User: What surface does this minibinder cover on its target, a KaiB domain-containing protein from Rhodovibrio?

Target: MSDGGSERQPAAQVDSLTVFIAGDAPSSRQAMTNLTGVLDSLDIPPERLEVVDVLTNPAAALKAGALVTPSLQVKRGQQVYWFLGDLTEQRDLLAFLV

Starting binder: ESVLDLIRKIFKKSPNIPQIFGIYGEGDEPYIVMIIEYDRKEDELKFYKYEDGTLKEATEEELDYYYEYMEENEEELNERLKNILEILQ

Structure prediction before any mutation:
């Protein structure tokens, strides 16, 4: 009965995950690889990740305030968090999602 | 500090960020004003445009426009760039 109450699914409190990339730039590809690995390790379905290419959709980037690629925007309720760079260093993101 | 100084700081603080964008957004169709990359070997900022599906070096005329854009929007750009630096800590 209470066993399910003590175990949290990763990202259960996350409303959206949006990654901003710049085409096939090497660091954008690295960010996608690293992010996919993080999501897989946390059993988060890849369908939860929205991908925005700044080169083809600058309007979405401007609305989100994404001036740097690669970058990941995570929304949780009214709060917006940013993780910048190719996610080679994943500790803060993992801690945030767990 | 100038816009370019803050941009250099961001690149030096985060080697995993290859590009910073200037995006102009009046009306319904914002567009990319400039794309900035950092050549770490030469310690130089490189300016590009996105055209026909590829990144191409900015022309001399486009560089003049980029510098005007940065001057005319210095206060707003500095605020945004400082916020990025704070995230990077």
């Amino acid at each position: 009965m209470s066993d399910g109450g003590s175990e949290r699914q990763p990202a259960a409190q996350v409303d959206s995950l949006t990654v901003f990339i710049a085409g096939d730039a090497p660091s954008s590809r690295q960010a996608m690889t690293n992010l996919t690995g993080v999501l897989d390790s946390l059993d988060i379905p890849p369908e939860r990740l929205e991908v925005v290419d700044v080169l083809t959709n600058p309007a979405a980037a401007l609305k989100a305030g994404a001036l740097v690629t690669p970058s990941l925007q995570v929304k949780r309720g009214q709060q917006v968090y940013w993780f910048l760079g190719d996610l080679t260093e994943q500790r803060d993101l993992l801690a945030f999602l767990v | 500090e100038s816009v370019l100084d803050l941009i250099r700081k961001i690149f030096k603080k985060s080697p995993n960020i290859p590009q910073i964008f200037g995006i102009y957004g009046e009306g319904d169709e914002p567009y990319i004003v400039m794309i900035i990359e950092y050549d770490r070997k030469e310690d130089e900022l490189k300016f590009y445009k996105y055209e026909d599906g590829t990144l191409k070096e900015a022309t001399e005329e486009e560089l003049d426009y980029y510098y005007e854009y940065m001057e005319e929007n210095e206060e707003e750009l500095n605020e945004r760039l400082k916020n990025i630096l704070e995230i990077l800590q």

Advisor: It covers a largely hydrophobic patch around the target loop Leu67 to Pro70, flanked by target Val54, Leu55, Leu62, Trp82 and Leu84. All structures and binding outcomes here are computed predictions, not measurements.

User: The first step is Q19L+F21Y+Y31W. Binder loop residue Gln19 hydrogen-bonds to target Thr69. Phe21, on the binder's first strand, touches target Ala22, Val54, Leu55 and Thr69 and pairs backbones with Leu67. Binder Tyr31 grazes target Pro58. Is the prediction better, worse or equivalent?

Advisor: A worse predicted binder. Binder Leu19 keeps only the backbone bond to target Thr69, Tyr21 hydrogen-bonds to target Ala66's backbone, and Trp31 stays peripheral. No one mutation can be blamed.

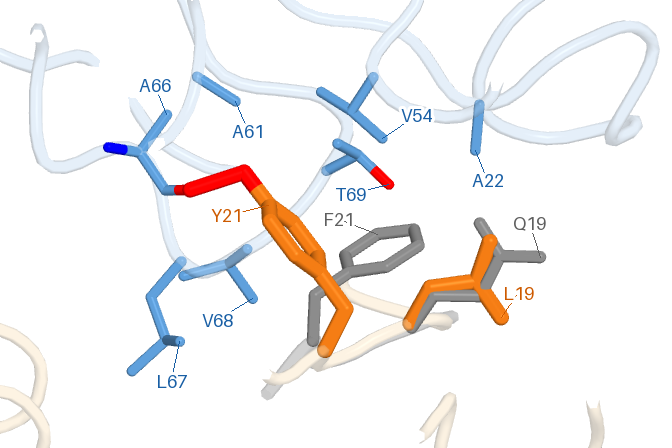
F21Y and Q19L near target Ala66, Leu67 and Thr69, with old side chains gray, new ones orange and target residues blue. These views use one predicted model apiece and draw its polar contacts as dashes; the text counts only contacts that most of the models share.

User: Binder loop residue Ile17 rests on target Val68 and Leu84. Would I17L be expected to bind better or worse?

Advisor: Worse than the baseline, as modelled. Leucine keeps both contacts and adds target Gly85, but binder Gln19 loses its backbone bond to target Thr69. The different branching may displace the loop.

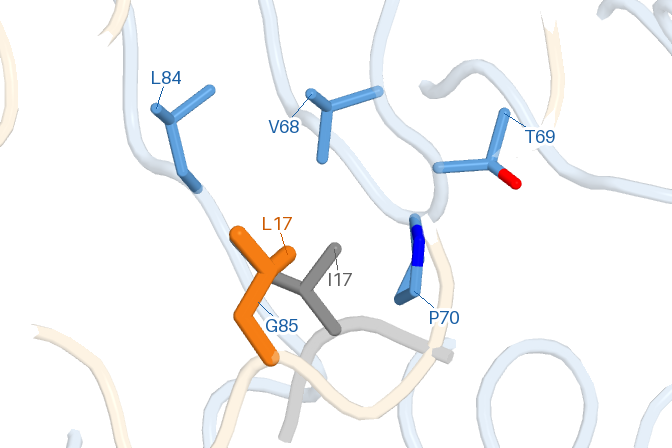
I17L beside target Val68, Leu84 and Gly85.

User: F21Y alone adds a hydroxyl to the ring lying against target Val54 and Leu55. Is predicted binding tighter?

Advisor: No, it is predicted to be less tight. The tyrosine touches only target Thr69 and loses the backbone bond to Leu67. A hydroxyl probably fits poorly in those nonpolar surroundings.

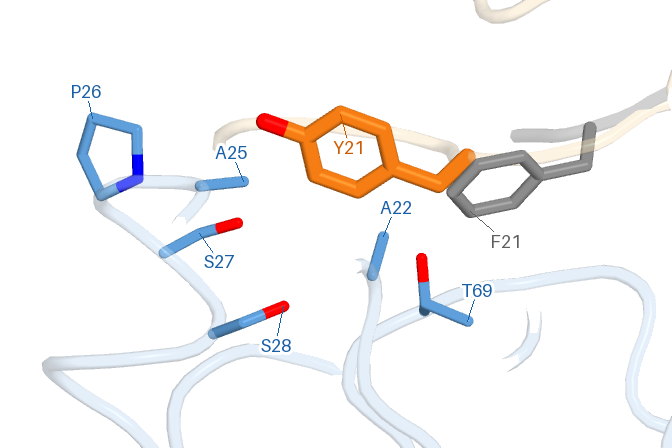
F21Y near target Ala22, Ser27 and Thr69, with the old binder laid onto the new pose.

User: Ile84, in the binder's second helix, meets target Leu67 and Val68. Is the computed effect of I84L on affinity positive, negative or null?

Advisor: Negative, as computed. Leucine retains only target Leu67, and the binder loop loses backbone bonds to target Thr69 and Asp86. Since the two side chains are isomers, shape seems to matter.

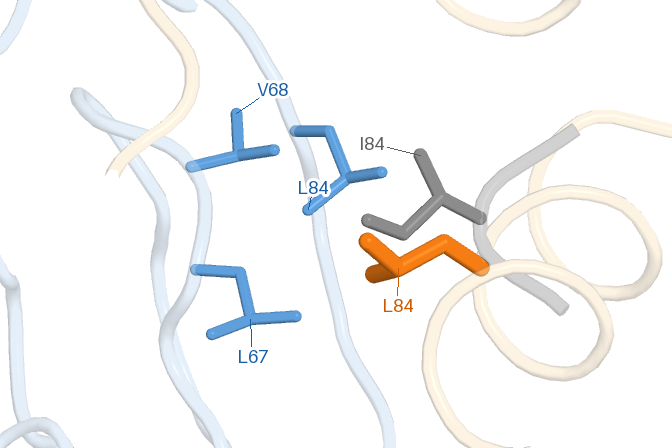
I84L beside target Leu67, Val68 and Leu84.

User: Evaluate F21L, which removes the binder's ring from target Ala22, Val54, Leu55 and Thr69: better, worse or equivalent?

Advisor: A better predicted binder, so F21L joins the baseline. Leucine touches target Val68, while binder Ile20 and Gly22 form backbone hydrogen bonds with target Thr69 and Leu67, respectively. Binder Asn16 lets go of target Gly85 and Asp86. The smaller side chain apparently lets the strand pair with the target loop in a register shifted by one residue.

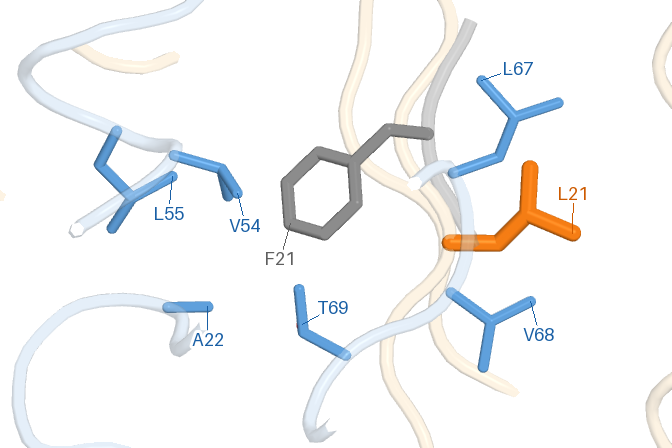
F21L among target Val54, Leu67, Val68 and Thr69.

User: Binder Gly22 now pairs with target Leu67. Would G22A bind better or worse?

Advisor: Far worse than the baseline, by prediction. The backbone bond survives, so the contacts don't explain it. Perhaps even a methyl group crowds this spot.

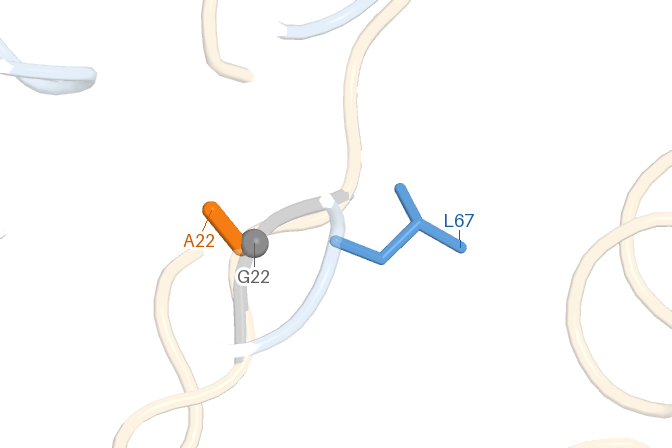
G22A beside target Leu67.

User: Tyr24, on the same binder strand, lies against target Pro58, Ala61, Leu62 and Leu67. Does Y24I bind more tightly?

Advisor: No, much less tightly in the prediction. Isoleucine keeps the contacts on the target helix but misses Leu67. The longer aromatic side chain probably bridges helix and loop.

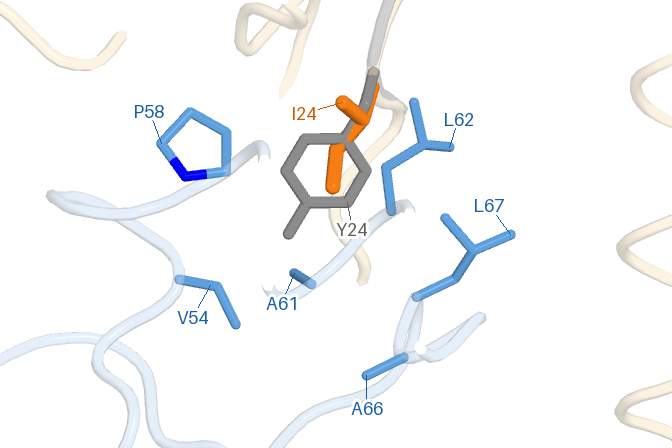
Y24I near target Pro58, Ala61, Leu62 and Leu67.

User: G22D+Y50F+I84E changes binder Gly22 and Ile84, both on target Leu67, and third-strand Tyr50, on target Leu55. Is the effect positive, negative or null?

Advisor: Negative for predicted affinity. Binder Phe50 keeps its contact and Glu84 touches target Leu67 and Val68, but Asp22 has no lasting partner and Ile20 loses its bond to target Thr69. Disrupted strand pairing is a plausible cause, though the mutations aren't separated.

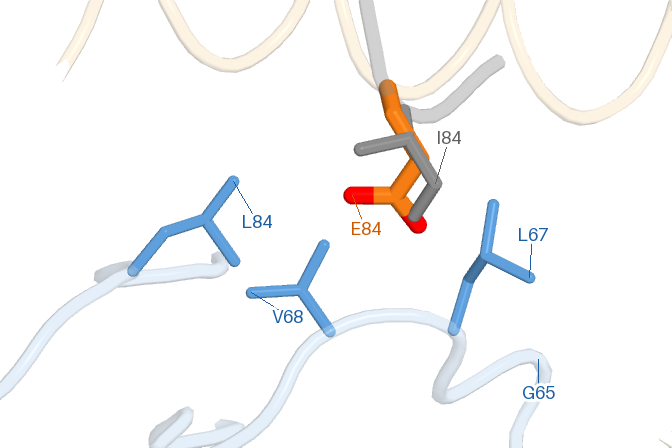
I84E near target Leu67, Val68 and Leu84.

User: Evaluate Y50F alone, removing the hydroxyl from the ring on target Leu55: better, worse or equivalent?

Advisor: A far worse predicted binder. The ring still meets target Leu55, but binder Tyr24 loses target Ala61 and Leu62, and binder Ile20 loses target Ala22. The harm may be indirect, through altered seating.

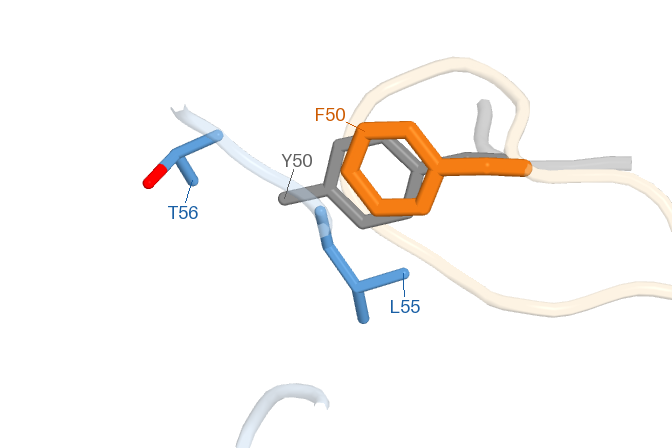
Y50F beside target Leu55 and Thr56.

User: Binder loop residue Pro30 touches target Ala59 and Leu62. On the binder helix, Arg80 touches target Leu62 and Leu67, and Ile84 the latter. Would P30L+R80V+I84F bind better or worse?

Advisor: Far worse than the baseline, as modelled, and the binder shifts. Its Leu30 keeps only target Leu62 and its Val80 only Leu67, while its Phe84 spreads over target Gly65 through Val68 and Leu84. The bulky ring may force the move, but any of these mutations could contribute.

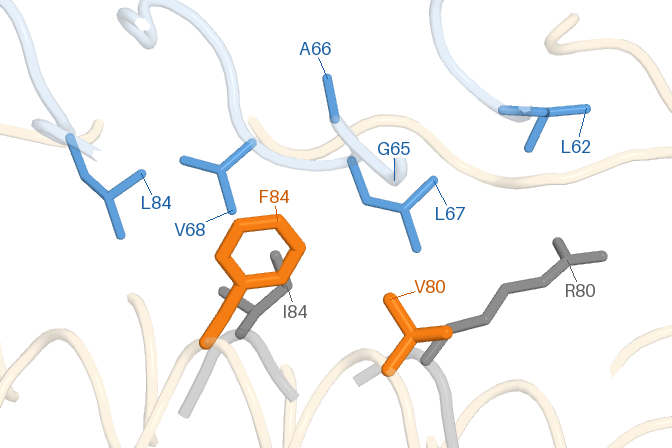
I84F and R80V near target Leu62, Leu67 and Val68.

User: The binder's own Leu55, on its fourth strand, touches target Leu55. Does L55W bind more tightly?

Advisor: No, less tightly, by prediction. Tryptophan additionally reaches target Ala22, but binder Ile20 loses that contact and its bond to target Thr69. The large ring may compete with Ile20 for room.

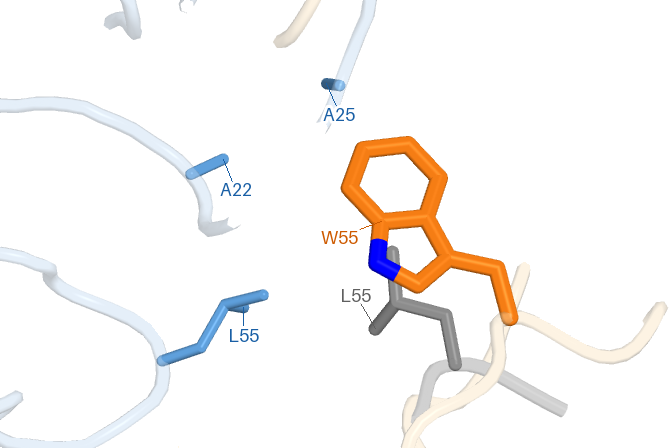
L55W beside target Ala22, Ala25 and Leu55.

User: Binder Gln19 currently leans on target Val68. Is the effect of Q19F positive, negative or null?

Advisor: Essentially null for predicted affinity, so the baseline stays. Phenylalanine still meets target Val68, and binder Pro18 gains a backbone bond to target Asp86. Either side chain seems able to supply this packing.

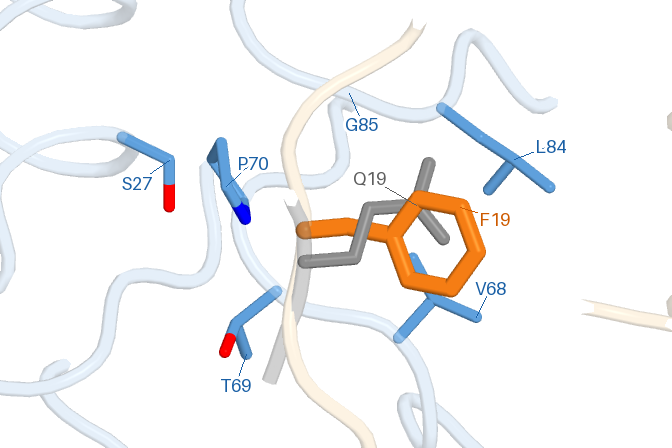
Q19F near target Val68, Pro70 and Leu84.

User: Evaluate Y24R, replacing the binder ring that spans target Pro58, Ala61, Leu62 and Leu67: better, worse or equivalent?

Advisor: A far worse predicted binder. Arginine finds no stable contact, and binder Ile20 loses its bond to target Thr69. A flexible, charged chain is probably a poor substitute for a ring on this nonpolar patch.

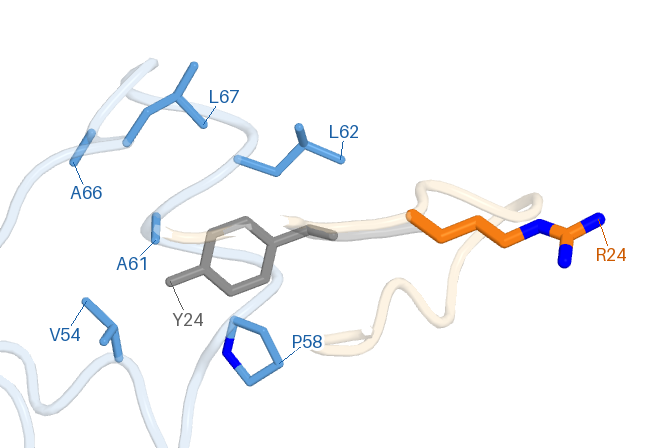
Y24R near target Pro58, Leu62 and Leu67.

User: Binder Ile84 sits against target Leu67. Would I84R bind better or worse?

Advisor: Far worse than the baseline is the prediction. Arginine hydrogen-bonds to the backbone of target Gly65 and reaches Trp82 and Leu84, while the binder moves and its Ile20 unpairs from target Thr69. Accommodating a long, charged chain seems to cost more than the new bond returns.

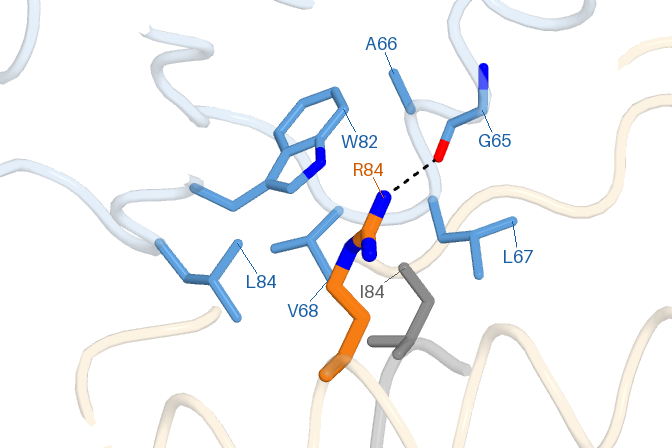
I84R among target Gly65, Trp82 and Leu84.

User: The next step is Q19F+I20Q+Y50F. Binder Gln19 touches target Val68, and binder Tyr50 target Leu55. Binder loop residue Ile20 touches target Ala22 and pairs with Thr69. Does this bind more tightly?

Advisor: Yes, more tightly in the prediction, and all three enter the baseline. Binder Phe19 and Phe50 keep those partners, Gln20 keeps just the backbone bond, and Leu21 moves from target Val68 to Leu67. Alone, Q19F is neutral and Y50F very harmful, which suggests that I20Q or the combination is responsible. The contacts don't show why.

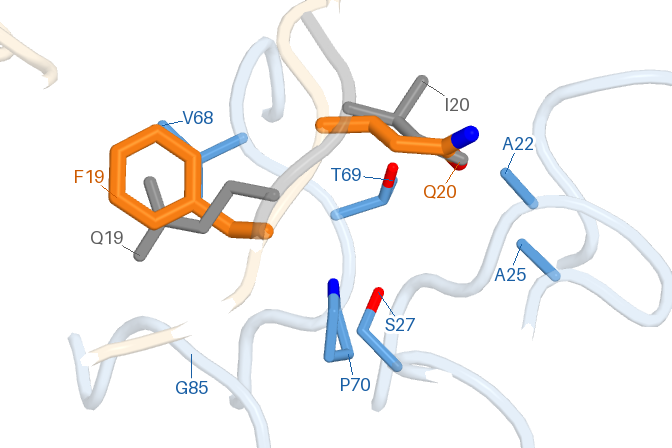
I20Q and Q19F near target Ala22, Val68 and Thr69.

User: Binder Arg80 now touches only target Leu67. Is the effect of R80M positive, negative or null?

Advisor: About null for computed affinity, so arginine stays. Methionine keeps the same contact, suggesting that a long side chain serves here with or without a charge.

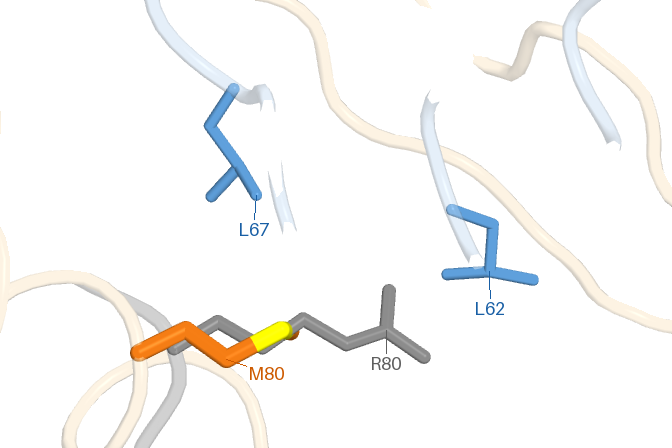
R80M beside target Leu62 and Leu67.

User: In this baseline, binder Ile84 meets target Leu67 and Val68. Evaluate I84V: better, worse or equivalent?

Advisor: A better predicted binder, and I84V is kept. Valine touches only target Leu67, and binder Arg80 regains target Leu62. Trimming a carbon while keeping the branch near the backbone, which leucine lacks, may let the helix settle more comfortably.

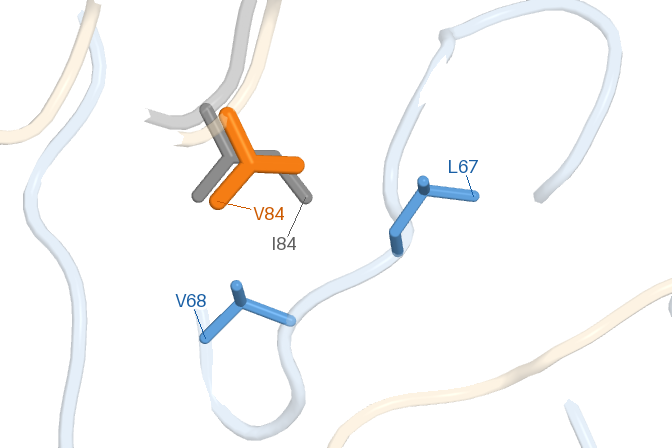
I84V beside target Leu67 and Val68.

User: Which design is best overall?

Advisor: The one carrying Q19F+I20Q+F21L+Y50F+I84V. It is predicted to bind far better than the start, with a confidently modelled interface.

Final binder: ESVLDLIRKIFKKSPNIPFQLGIYGEGDEPYIVMIIEYDRKEDELKFYKFEDGTLKEATEEELDYYYEYMEENEEELNERLKNVLEILQ

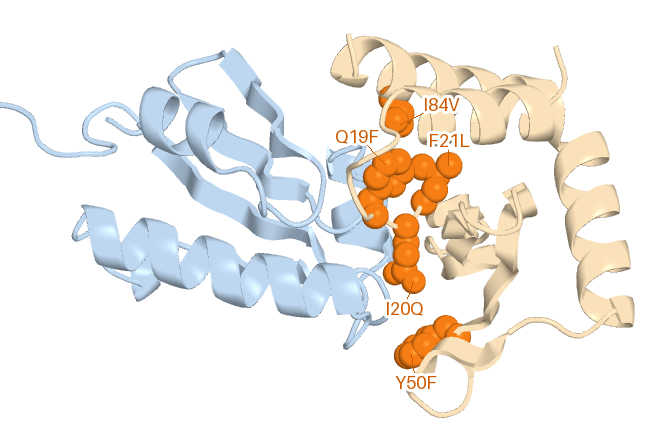
The final complex, with the target pale blue, the binder pale orange and side chains that differ from the start as orange spheres.

User: What does this target want from a binder?

Advisor: The predictions favor backbone pairing surrounded by well-fitted hydrophobic side chains. Binder Gln20 and Gly22 pair with target Thr69 and Leu67, with leucine preferred over an aromatic ring at binder position 21 and glycine at 22. Binder Tyr24 bridges the target's helix and loop, and compact Val84 suits target Leu67, while binder position 80 accepts arginine or methionine.

On the flanks, binder Ile32, Ile35, Phe50 and Leu55 gather around target Leu55, and binder Ile87 and Leu88 cover target Leu84. Binder Phe19, Gln20 and Phe50 are favored as a set, so they are best transferred together.

The predictions argue against enlarging binder positions 22 and 55, replacing the ring at 24 with isoleucine or arginine, and placing leucine at 17 or leucine or arginine at 84. Extra side-chain contacts tend not to pay when they disturb the backbone pairing with the target loop.